# Side-chain replacements in a minibinder against a CSD domain-containing protein

The target, a CSD domain-containing protein: MTEDKYDVQADGQRVNGTVKWFDPVKGFGFVLSDSGGPDILLHANVLRNFGQSSVADGAGIEVTVQQTTRGMQALVVHAINPPEGAQAAPLADFDDVDPEVMRSAPLEPARVKWFDKAKGFGFANVFGRSEDVFIHVEVLRRSGLADLQPGEALGIRVIDGKRGRMATEVTAWEAALSQS

The starting minibinder: NRIYSAEEEDLILSIAWWLYVQWENSEGKIARIYKRLLRRHVEFYKPFIPYMENYKLIDLLKYLLYMFENDPDQ

Predicted starting complex, target first:
Amino acid sequence: MTEDKYDVQADGQRVNGTVKWFDPVKGFGFVLSDSGGPDILLHANVLRNFGQSSVADGAGIEVTVQQTTRGMQALVVHAINPPEGAQAAPLADFDDVDPEVMRSAPLEPARVKWFDKAKGFGFANVFGRSEDVFIHVEVLRRSGLADLQPGEALGIRVIDGKRGRMATEVTAWEAALSQS
Amino acid sequence: NRIYSAEEEDLILSIAWWLYVQWENSEGKIARIYKRLLRRHVEFYKPFIPYMENYKLIDLLKYLLYMFENDPDQ
Repeated sequence: MTEDKYDVQADGQRVNGTVKWFDPVKGFGFVLSDSGGPDILLHANVLRNFGQSSVADGAGIEVTVQQTTRGMQALVVHAINPPEGAQAAPLADFDDVDPEVMRSAPLEPARVKWFDKAKGFGFANVFGRSEDVFIHVEVLRRSGLADLQPGEALGIRVIDGKRGRMATEVTAWEAALSQS
Repeated sequence: NRIYSAEEEDLILSIAWWLYVQWENSEGKIARIYKRLLRRHVEFYKPFIPYMENYKLIDLLKYLLYMFENDPDQ
């Protein structure tokens, strides 16, 4: 027995789509709807209400949309999935780490210190700890994120790696709260 | 084949987005003024879209043109 996964709400339609692009500096982007029709405008504040400051090109996204006098717009983001077909090459820094150890590390609240997309890495601080935690861009990408802003709240899982404390997973702050 | 520089295309984009936000955050006579200014901005650049390279600008202009072409209250 199958139920329709995409029930329509009274105020708007729930759709699945793909992120065309999102510009965190200008504060907007577009979603290409799987249902066809015009592109859906995605405001930064709508994305931020979901708990993210960025979203990767090609990411899957579920939104409630509304036709407005100013165009088709996303009202609410319900889910974001990483882009399909992205190569998940293993990071050398994790070669000798037991996958069970990586999954068992607790999800901890953190703040981005800085992230340099061009260099492919950055650092965050875990609340209540003084140590910086290294974040590789591939770990970021696996979570459907494109970039990080200084001061951004995250959930991270941390292990002791060859080069110090390293993130094995990065999630939006709201996901970190729900996984408590 | 490009007519506008990268900097000029970014300015065109920024002005269009700024006008959209002003329209969105206003009401009544002021909103109608911003809507009219945005329409004129978008319609001026419509014939130049084939010569643009900034894909964010192109996507915003096309989105706004579609919206205005389907607006009964021109």

Every structure and effect on binding described here came from computational prediction, not from a laboratory measurement.

## Round 1

Against the target, the binder variant p.Glu24Leu/p.Tyr63Ile was predicted to perform far worse than the starting design, which remained the parent sequence. In helix 1, Glu24 had hydrogen-bonded to target His43. In helix 3, Tyr63 had covered target Phe30, Asp39, Leu41 and Gly71. Aliphatic side chains offer neither polar groups nor a broad ring, a possible explanation, although the variant could not be placed reliably.

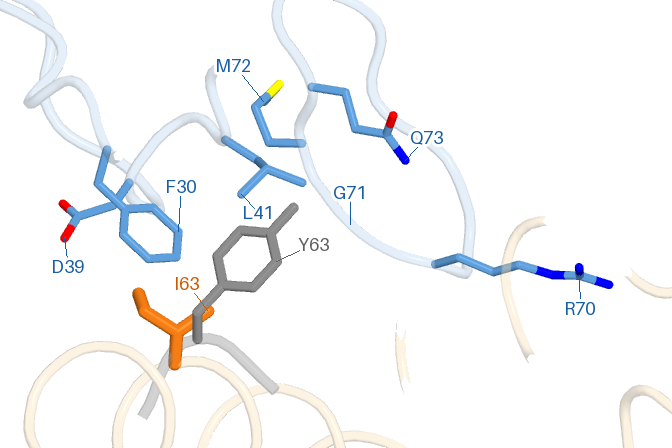
The p.Tyr63Ile site, with the old side chain gray, the new one orange, and target residues including Phe30, Asp39 and Leu41 blue. These views use one predicted model apiece and draw its polar contacts as dashes; some don't hold up in repeat predictions, and the text doesn't count them.

## Round 2

Given p.Trp17Phe/p.Tyr20Phe, binding was expected to fall far short of the parent sequence. Both helix 1 rings kept some packing, but position 17 lost target Leu41 and a hydrogen bond to the target Lys26 backbone. Without its hydroxyl, position 20 no longer bonded to target Gln73 or the Arg70 backbone. That hydroxyl may have mattered, though the replacements were not tested separately.

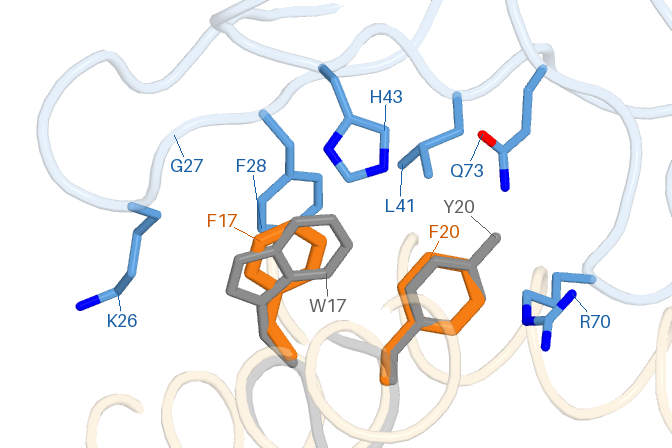
The p.Trp17Phe/p.Tyr20Phe sites with target Phe28, Leu41, Arg70 and Gln73.

## Round 3

For p.Trp23Tyr/p.Tyr63Trp/p.Asp73Asn, the computed verdict was stabilizing for binding, and this variant became the parent sequence. Trp63 kept the tyrosine's packing partners, added target Met72, and hydrogen-bonded to the target backbone at Asp39 instead of Met72. Its larger ring plausibly covered this mostly nonpolar patch more fully. In helix 1, Tyr23 still lay against target Arg70 and now bonded to it through its own backbone, while loop residue Asn73 only grazed target Thr69. No single replacement could be credited.

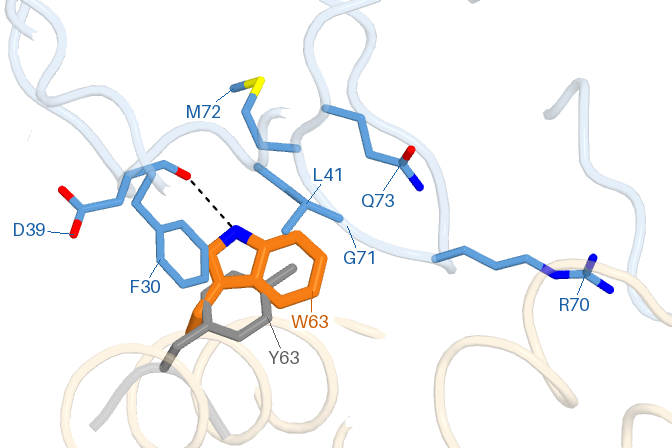
The p.Tyr63Trp site with target Phe30, Asp39, Leu41 and Met72.

## Round 4

The modelled outcome of p.Ala31Arg/p.Lys35Asn was a strongly destabilized complex relative to the parent sequence. In helix 2, Lys35 had formed a salt bridge with target Glu3, and Ala31 had brushed target Glu3 and Arg70. Neither new residue held a lasting contact. Neutral asparagine cannot supply the charge pair, and arginine may have been too bulky for the alanine's place.

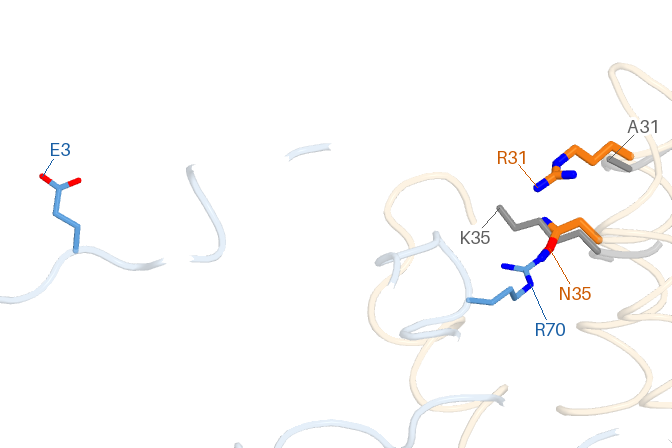
The p.Ala31Arg/p.Lys35Asn sites with target Glu3 and Arg70.

## Round 5

For p.Gly28Lys/p.Leu60Glu, the predicted consequence was a large loss in complex formation compared with the parent sequence. No dependable bound arrangement emerged. Loop residue Gly28 had scarcely reached target Met1, but Leu60 in helix 3 had rested on target Phe28 and Phe30. Burying a carboxylate against those rings would probably be costly, since it must shed water without gaining a polar partner.

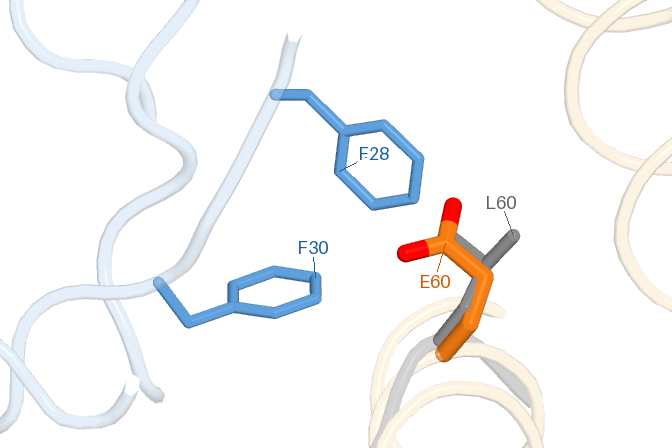
The p.Leu60Glu site, overlaid on the parent's pose, with target Phe28 and Phe30.

## Round 6

Against the target, p.Trp17Tyr/p.Gly28Asn was predicted to perform far worse than the parent sequence. Binder Trp17 had packed against target Phe28, Leu41 and His43, but the variant's placement was too uncertain to show new contacts. Tyrosine might have pushed an unpaired hydroxyl into that patch, or the binder's loop might have needed glycine's flexibility.

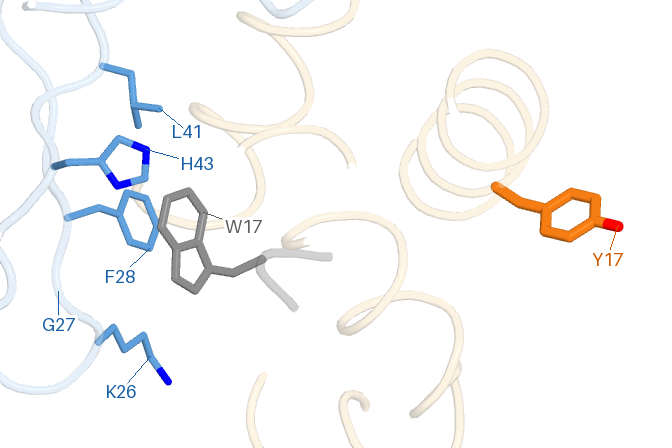
The p.Trp17Tyr site, overlaid on the parent's pose, with target Phe28, Leu41 and His43.

## Round 7

Given p.Trp17Lys/p.Tyr55Asn, the variant was expected to bind far less well than the parent sequence. It lacked both the ring facing target Phe28 and the helix 3 ring that had leaned on target Trp21, and it found no convincing binding position. Charged or small polar side chains were probably poor partners for these flat aromatic surfaces.

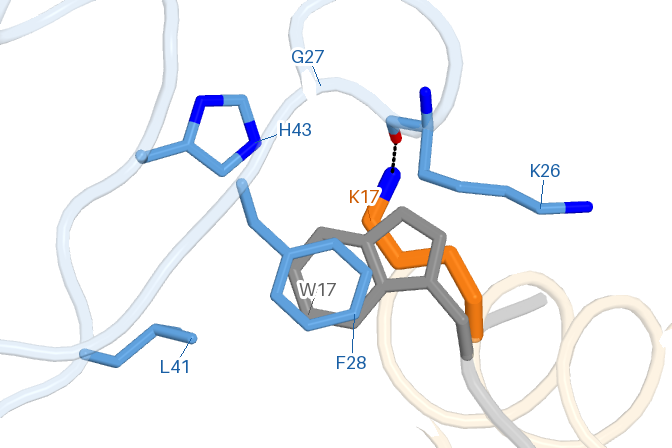
The p.Trp17Lys site with target Lys26, Phe28, Leu41 and His43.

## Round 8

The computed verdict on p.Leu13Ser/p.Glu24Leu/p.Pro72Ser was destabilizing relative to the parent sequence. In helix 1, Ser13 hardly reached target Lys26, against which leucine had packed. Leu24 lay against target Arg70 but gave up glutamate's hydrogen bonds to target His43 and Gln73. Loop position 72 lost a faint contact with target Thr69. Reduced packing and missing polar bonds could both have contributed.

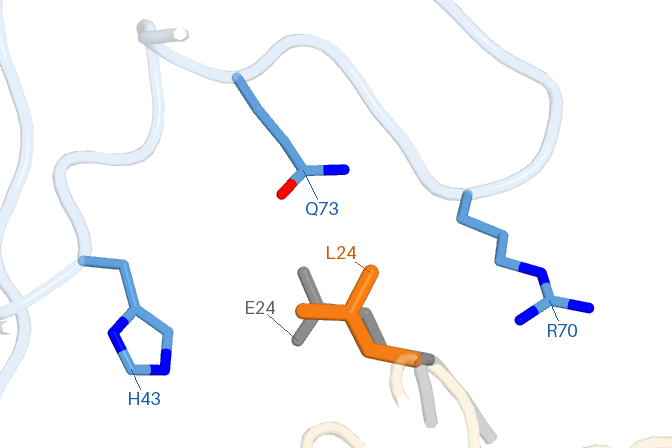
The p.Glu24Leu site with target His43, Arg70 and Gln73.

## Round 9

The modelled outcome of p.Glu24Asn/p.Phe68Leu was a more stable complex, making this the new parent sequence. Binder Asn24 let go of target His43 but kept the hydrogen bonds to target Gln73 and Arg70, the latter through its backbone. Position 68 in helix 3 had no persistent target contact before or after. Elsewhere, binder Leu13, Tyr23 and Arg32 gained contacts with target Phe28, Arg70 and Glu3, respectively. A short neutral amide may have let these residues settle closer, though an indirect effect of Leu68 was also possible.

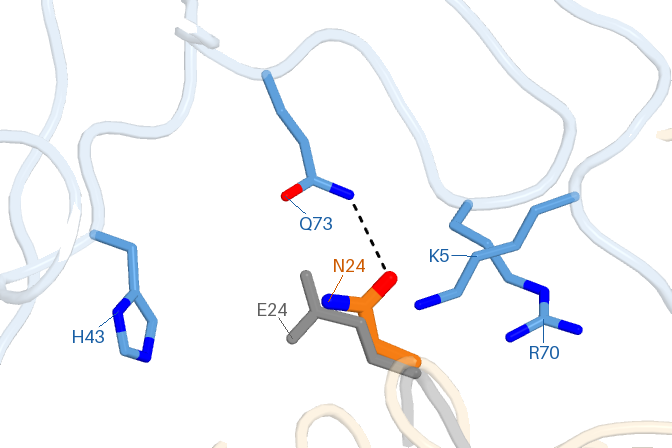
The p.Glu24Asn site with target His43, Arg70 and Gln73.

## Round 10

For p.Tyr23Trp/p.Glu27Ser, the predicted consequence was a large loss in binding relative to the parent sequence. Binder Tyr23 had packed against and hydrogen-bonded to target Glu3 and Arg70, whereas tryptophan kept only the packing and its backbone bond with Arg70. In the binder's loop, Ser27 lost glutamate's salt bridge to that same arginine. Together, the replacements appeared to dismantle a polar network.

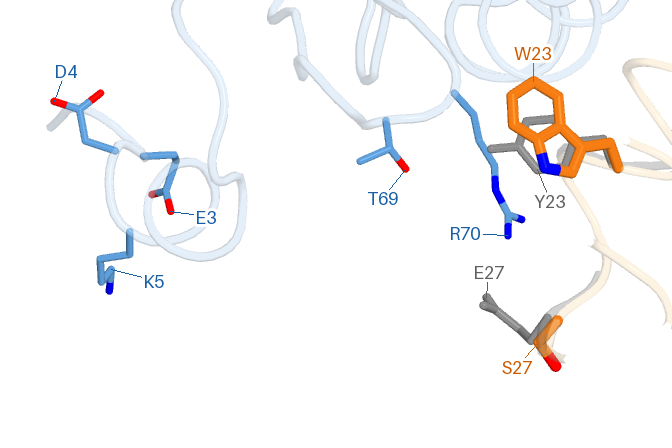
The p.Tyr23Trp/p.Glu27Ser sites with target Glu3, Asp4 and Arg70.

## Round 11

Against the target, p.Leu13Ile/p.Trp17Phe was predicted to perform better than the parent sequence, and took its place. Binder Ile13 packed against target Lys26 and Phe28 as leucine had. Binder Phe17 retained target Phe28, Leu41 and His43 but lost the bond to the target Lys26 backbone, so these contacts did not readily explain the gain. That bond was evidently dispensable here, suggesting that the loss in round 2 arose from Phe20 or from the different surrounding sequence.

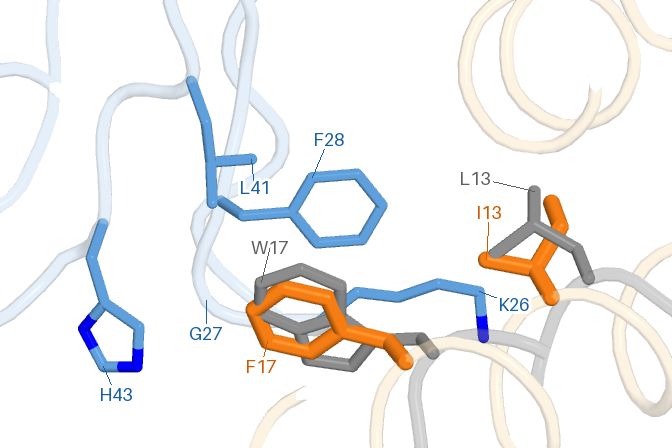
The p.Leu13Ile/p.Trp17Phe sites with target Lys26, Phe28, Leu41 and His43.

## Round 12

Given p.Tyr20Trp/p.Asn24Gln, binding was expected to fall short of the parent sequence. Binder Trp20 pressed against target Gln73 instead of hydrogen-bonding to it. Binder Gln24 still bonded to that glutamine but lost its backbone bond to target Arg70. Both larger side chains may have displaced helix 1, since its Phe17 also lost contact with target Leu41.

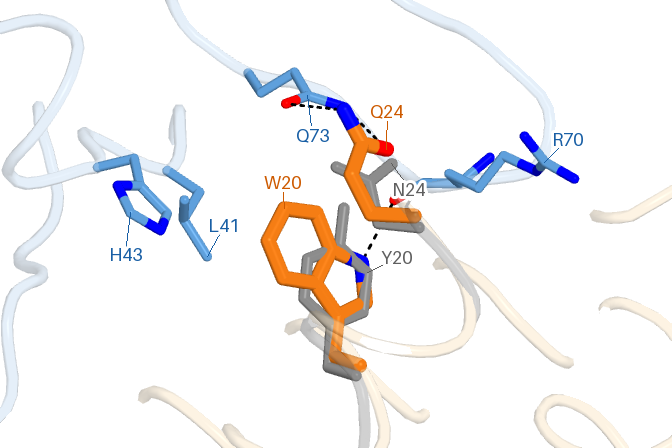
The p.Tyr20Trp/p.Asn24Gln sites with target Leu41, Arg70 and Gln73.

## Round 13

For p.Asp10Asn/p.Tyr55Phe/p.Met67Val, the computed verdict was destabilizing compared with the parent sequence. In helix 1, Asn10 traded a salt bridge with target Lys26 for a hydrogen bond and packing. In helix 3, Phe55 still met target Trp21, and Val67 still met target Arg70 and Gly71. The missing charge was one plausible cause, and valine's shorter reach and lower helix propensity another.

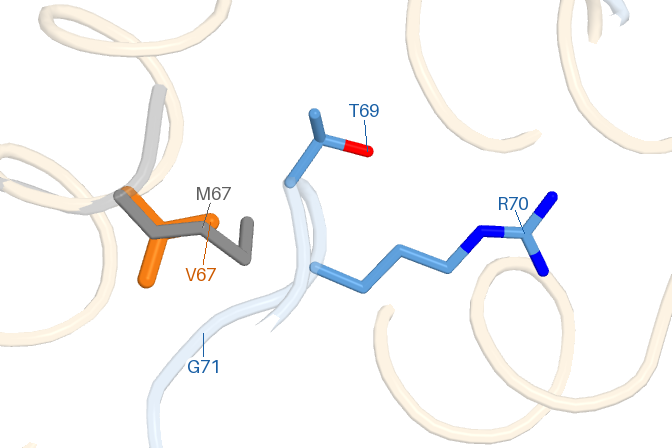
The p.Met67Val site with target Thr69, Arg70 and Gly71.

## Round 14

The modelled outcome of p.Asn24Glu/p.Arg32Tyr was a much less stable complex than that of the parent sequence. Binder Glu24 regained its hydrogen bond to target His43, but binder Tyr23 lost one to target Arg70, reversing changes seen in round 9. In helix 2, Tyr32 abandoned arginine's contacts with target Met1 and Glu3. The recovered bond apparently could not offset these losses.

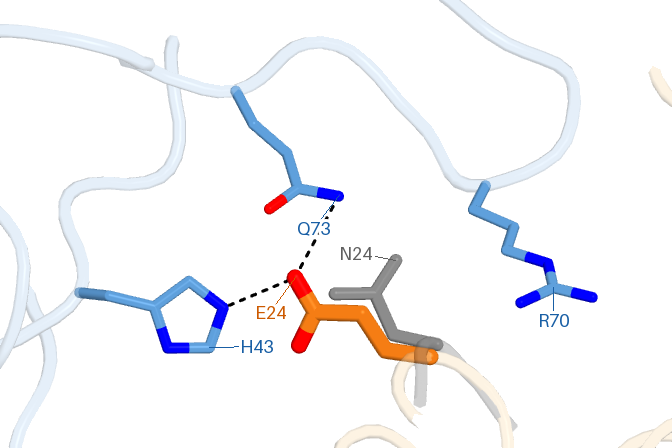
The p.Asn24Glu site with target His43, Arg70 and Gln73.

## Round 15

For p.Ala31Gly/p.Leu60Lys, the predicted consequence was a large loss in complex formation against the parent sequence. The binder could not be positioned with confidence. As in round 5, a charge replaced the leucine facing target Phe28 and Phe30, suggesting that neither sign suited this patch. Gly31 also removed a methyl group that had touched target Glu3, and may have loosened helix 2.

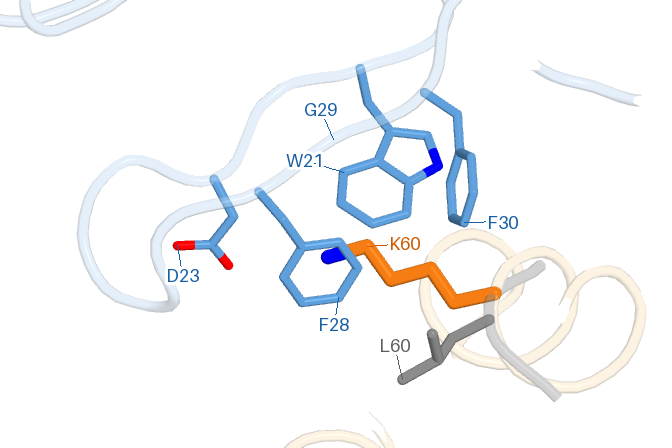
The p.Leu60Lys site, overlaid on the parent's pose, with target Trp21, Phe28 and Phe30.

## Round 16

Against the target, p.Tyr23Pro/p.Glu27Arg/p.Met67Thr was predicted to perform far worse than the parent sequence. Binder Pro23 lost tyrosine's bonds to target Glu3 and Arg70, binder Arg27 found no steady partner, and binder Thr67 kept target Gly71 but not Arg70. Proline may also have distorted helix 1, whose Phe17 and Tyr20 both parted from target Leu41.

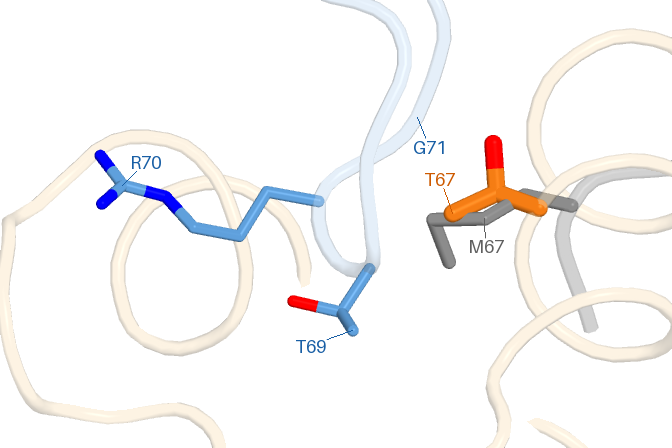
The p.Met67Thr site with target Thr69, Arg70 and Gly71.

## Round 17

Given p.Asn24Asp/p.Glu27Tyr, binding was expected to fall far below that of the parent sequence. Binder Asn24 had bonded to target Gln73 and Arg70, while binder Glu27 had lightly touched target Lys5 and Arg70. Aspartate lacks the amide's hydrogen-bond donor, and tyrosine removed a negative charge near two basic residues. Without a trustworthy bound structure, either explanation remained tentative.

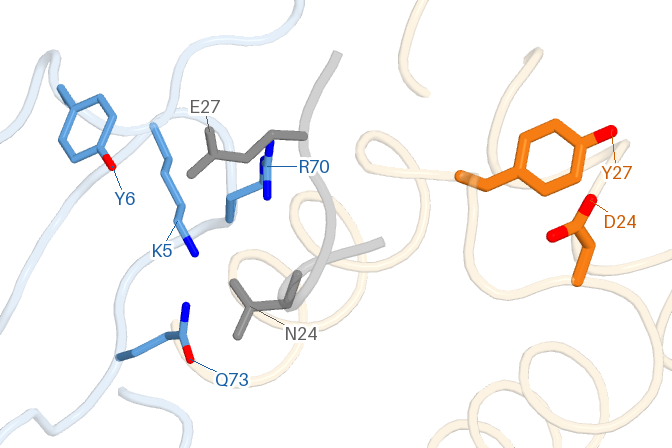
The p.Asn24Asp/p.Glu27Tyr sites, overlaid on the parent's pose, with target Lys5, Arg70 and Gln73.

## The final design and the target's preferences

The best design came from round 11 and was predicted to bind far better than the starting minibinder. It carried p.Leu13Ile/p.Trp17Phe/p.Trp23Tyr/p.Glu24Asn/p.Tyr63Trp/p.Phe68Leu/p.Asp73Asn.

Its sequence: NRIYSAEEEDLIISIAFWLYVQYNNSEGKIARIYKRLLRRHVEFYKPFIPYMENYKLIDLLKWLLYMLENDPNQ

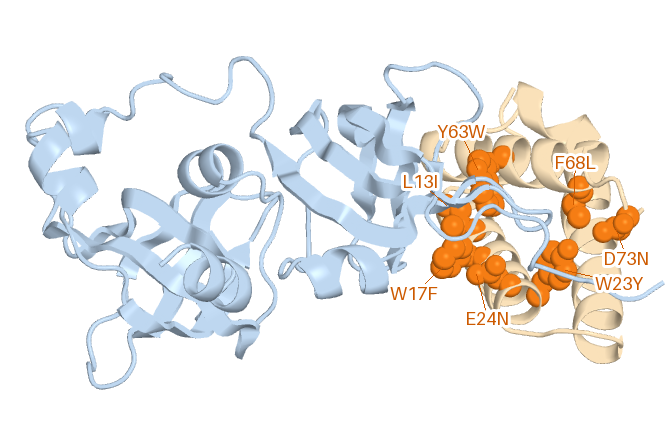
The whole final complex, with the target pale blue, the binder pale orange, and side chains that differ from the start as orange spheres.

The predictions favored a nonpolar core, with binder Ile13, Phe17, Leu60 and Trp63 covering the target's Phe28, Phe30 and Leu41, and a ring at binder position 55 meeting target Trp21. Beside this core, they favored tyrosines at binder positions 20 and 23 and a short neutral amide at 24, together hydrogen-bonding to target Glu3, Arg70 and Gln73. The best design also kept complementary charges, pairing binder Asp10, Lys35, Lys56 and Asp59 with target Lys26, Glu3, Asp23 and Lys20, respectively.

The predictions disfavored variants with a charge at binder position 60, lysine or tyrosine at 17, isoleucine at 63, proline at 23, or shorter side chains at 67. They also went against variants lacking the binder's Tyr20, Glu27, Gly28, Ala31 or Arg32. Because replacements always came in groups, each of these preferences remained an inference from combined changes.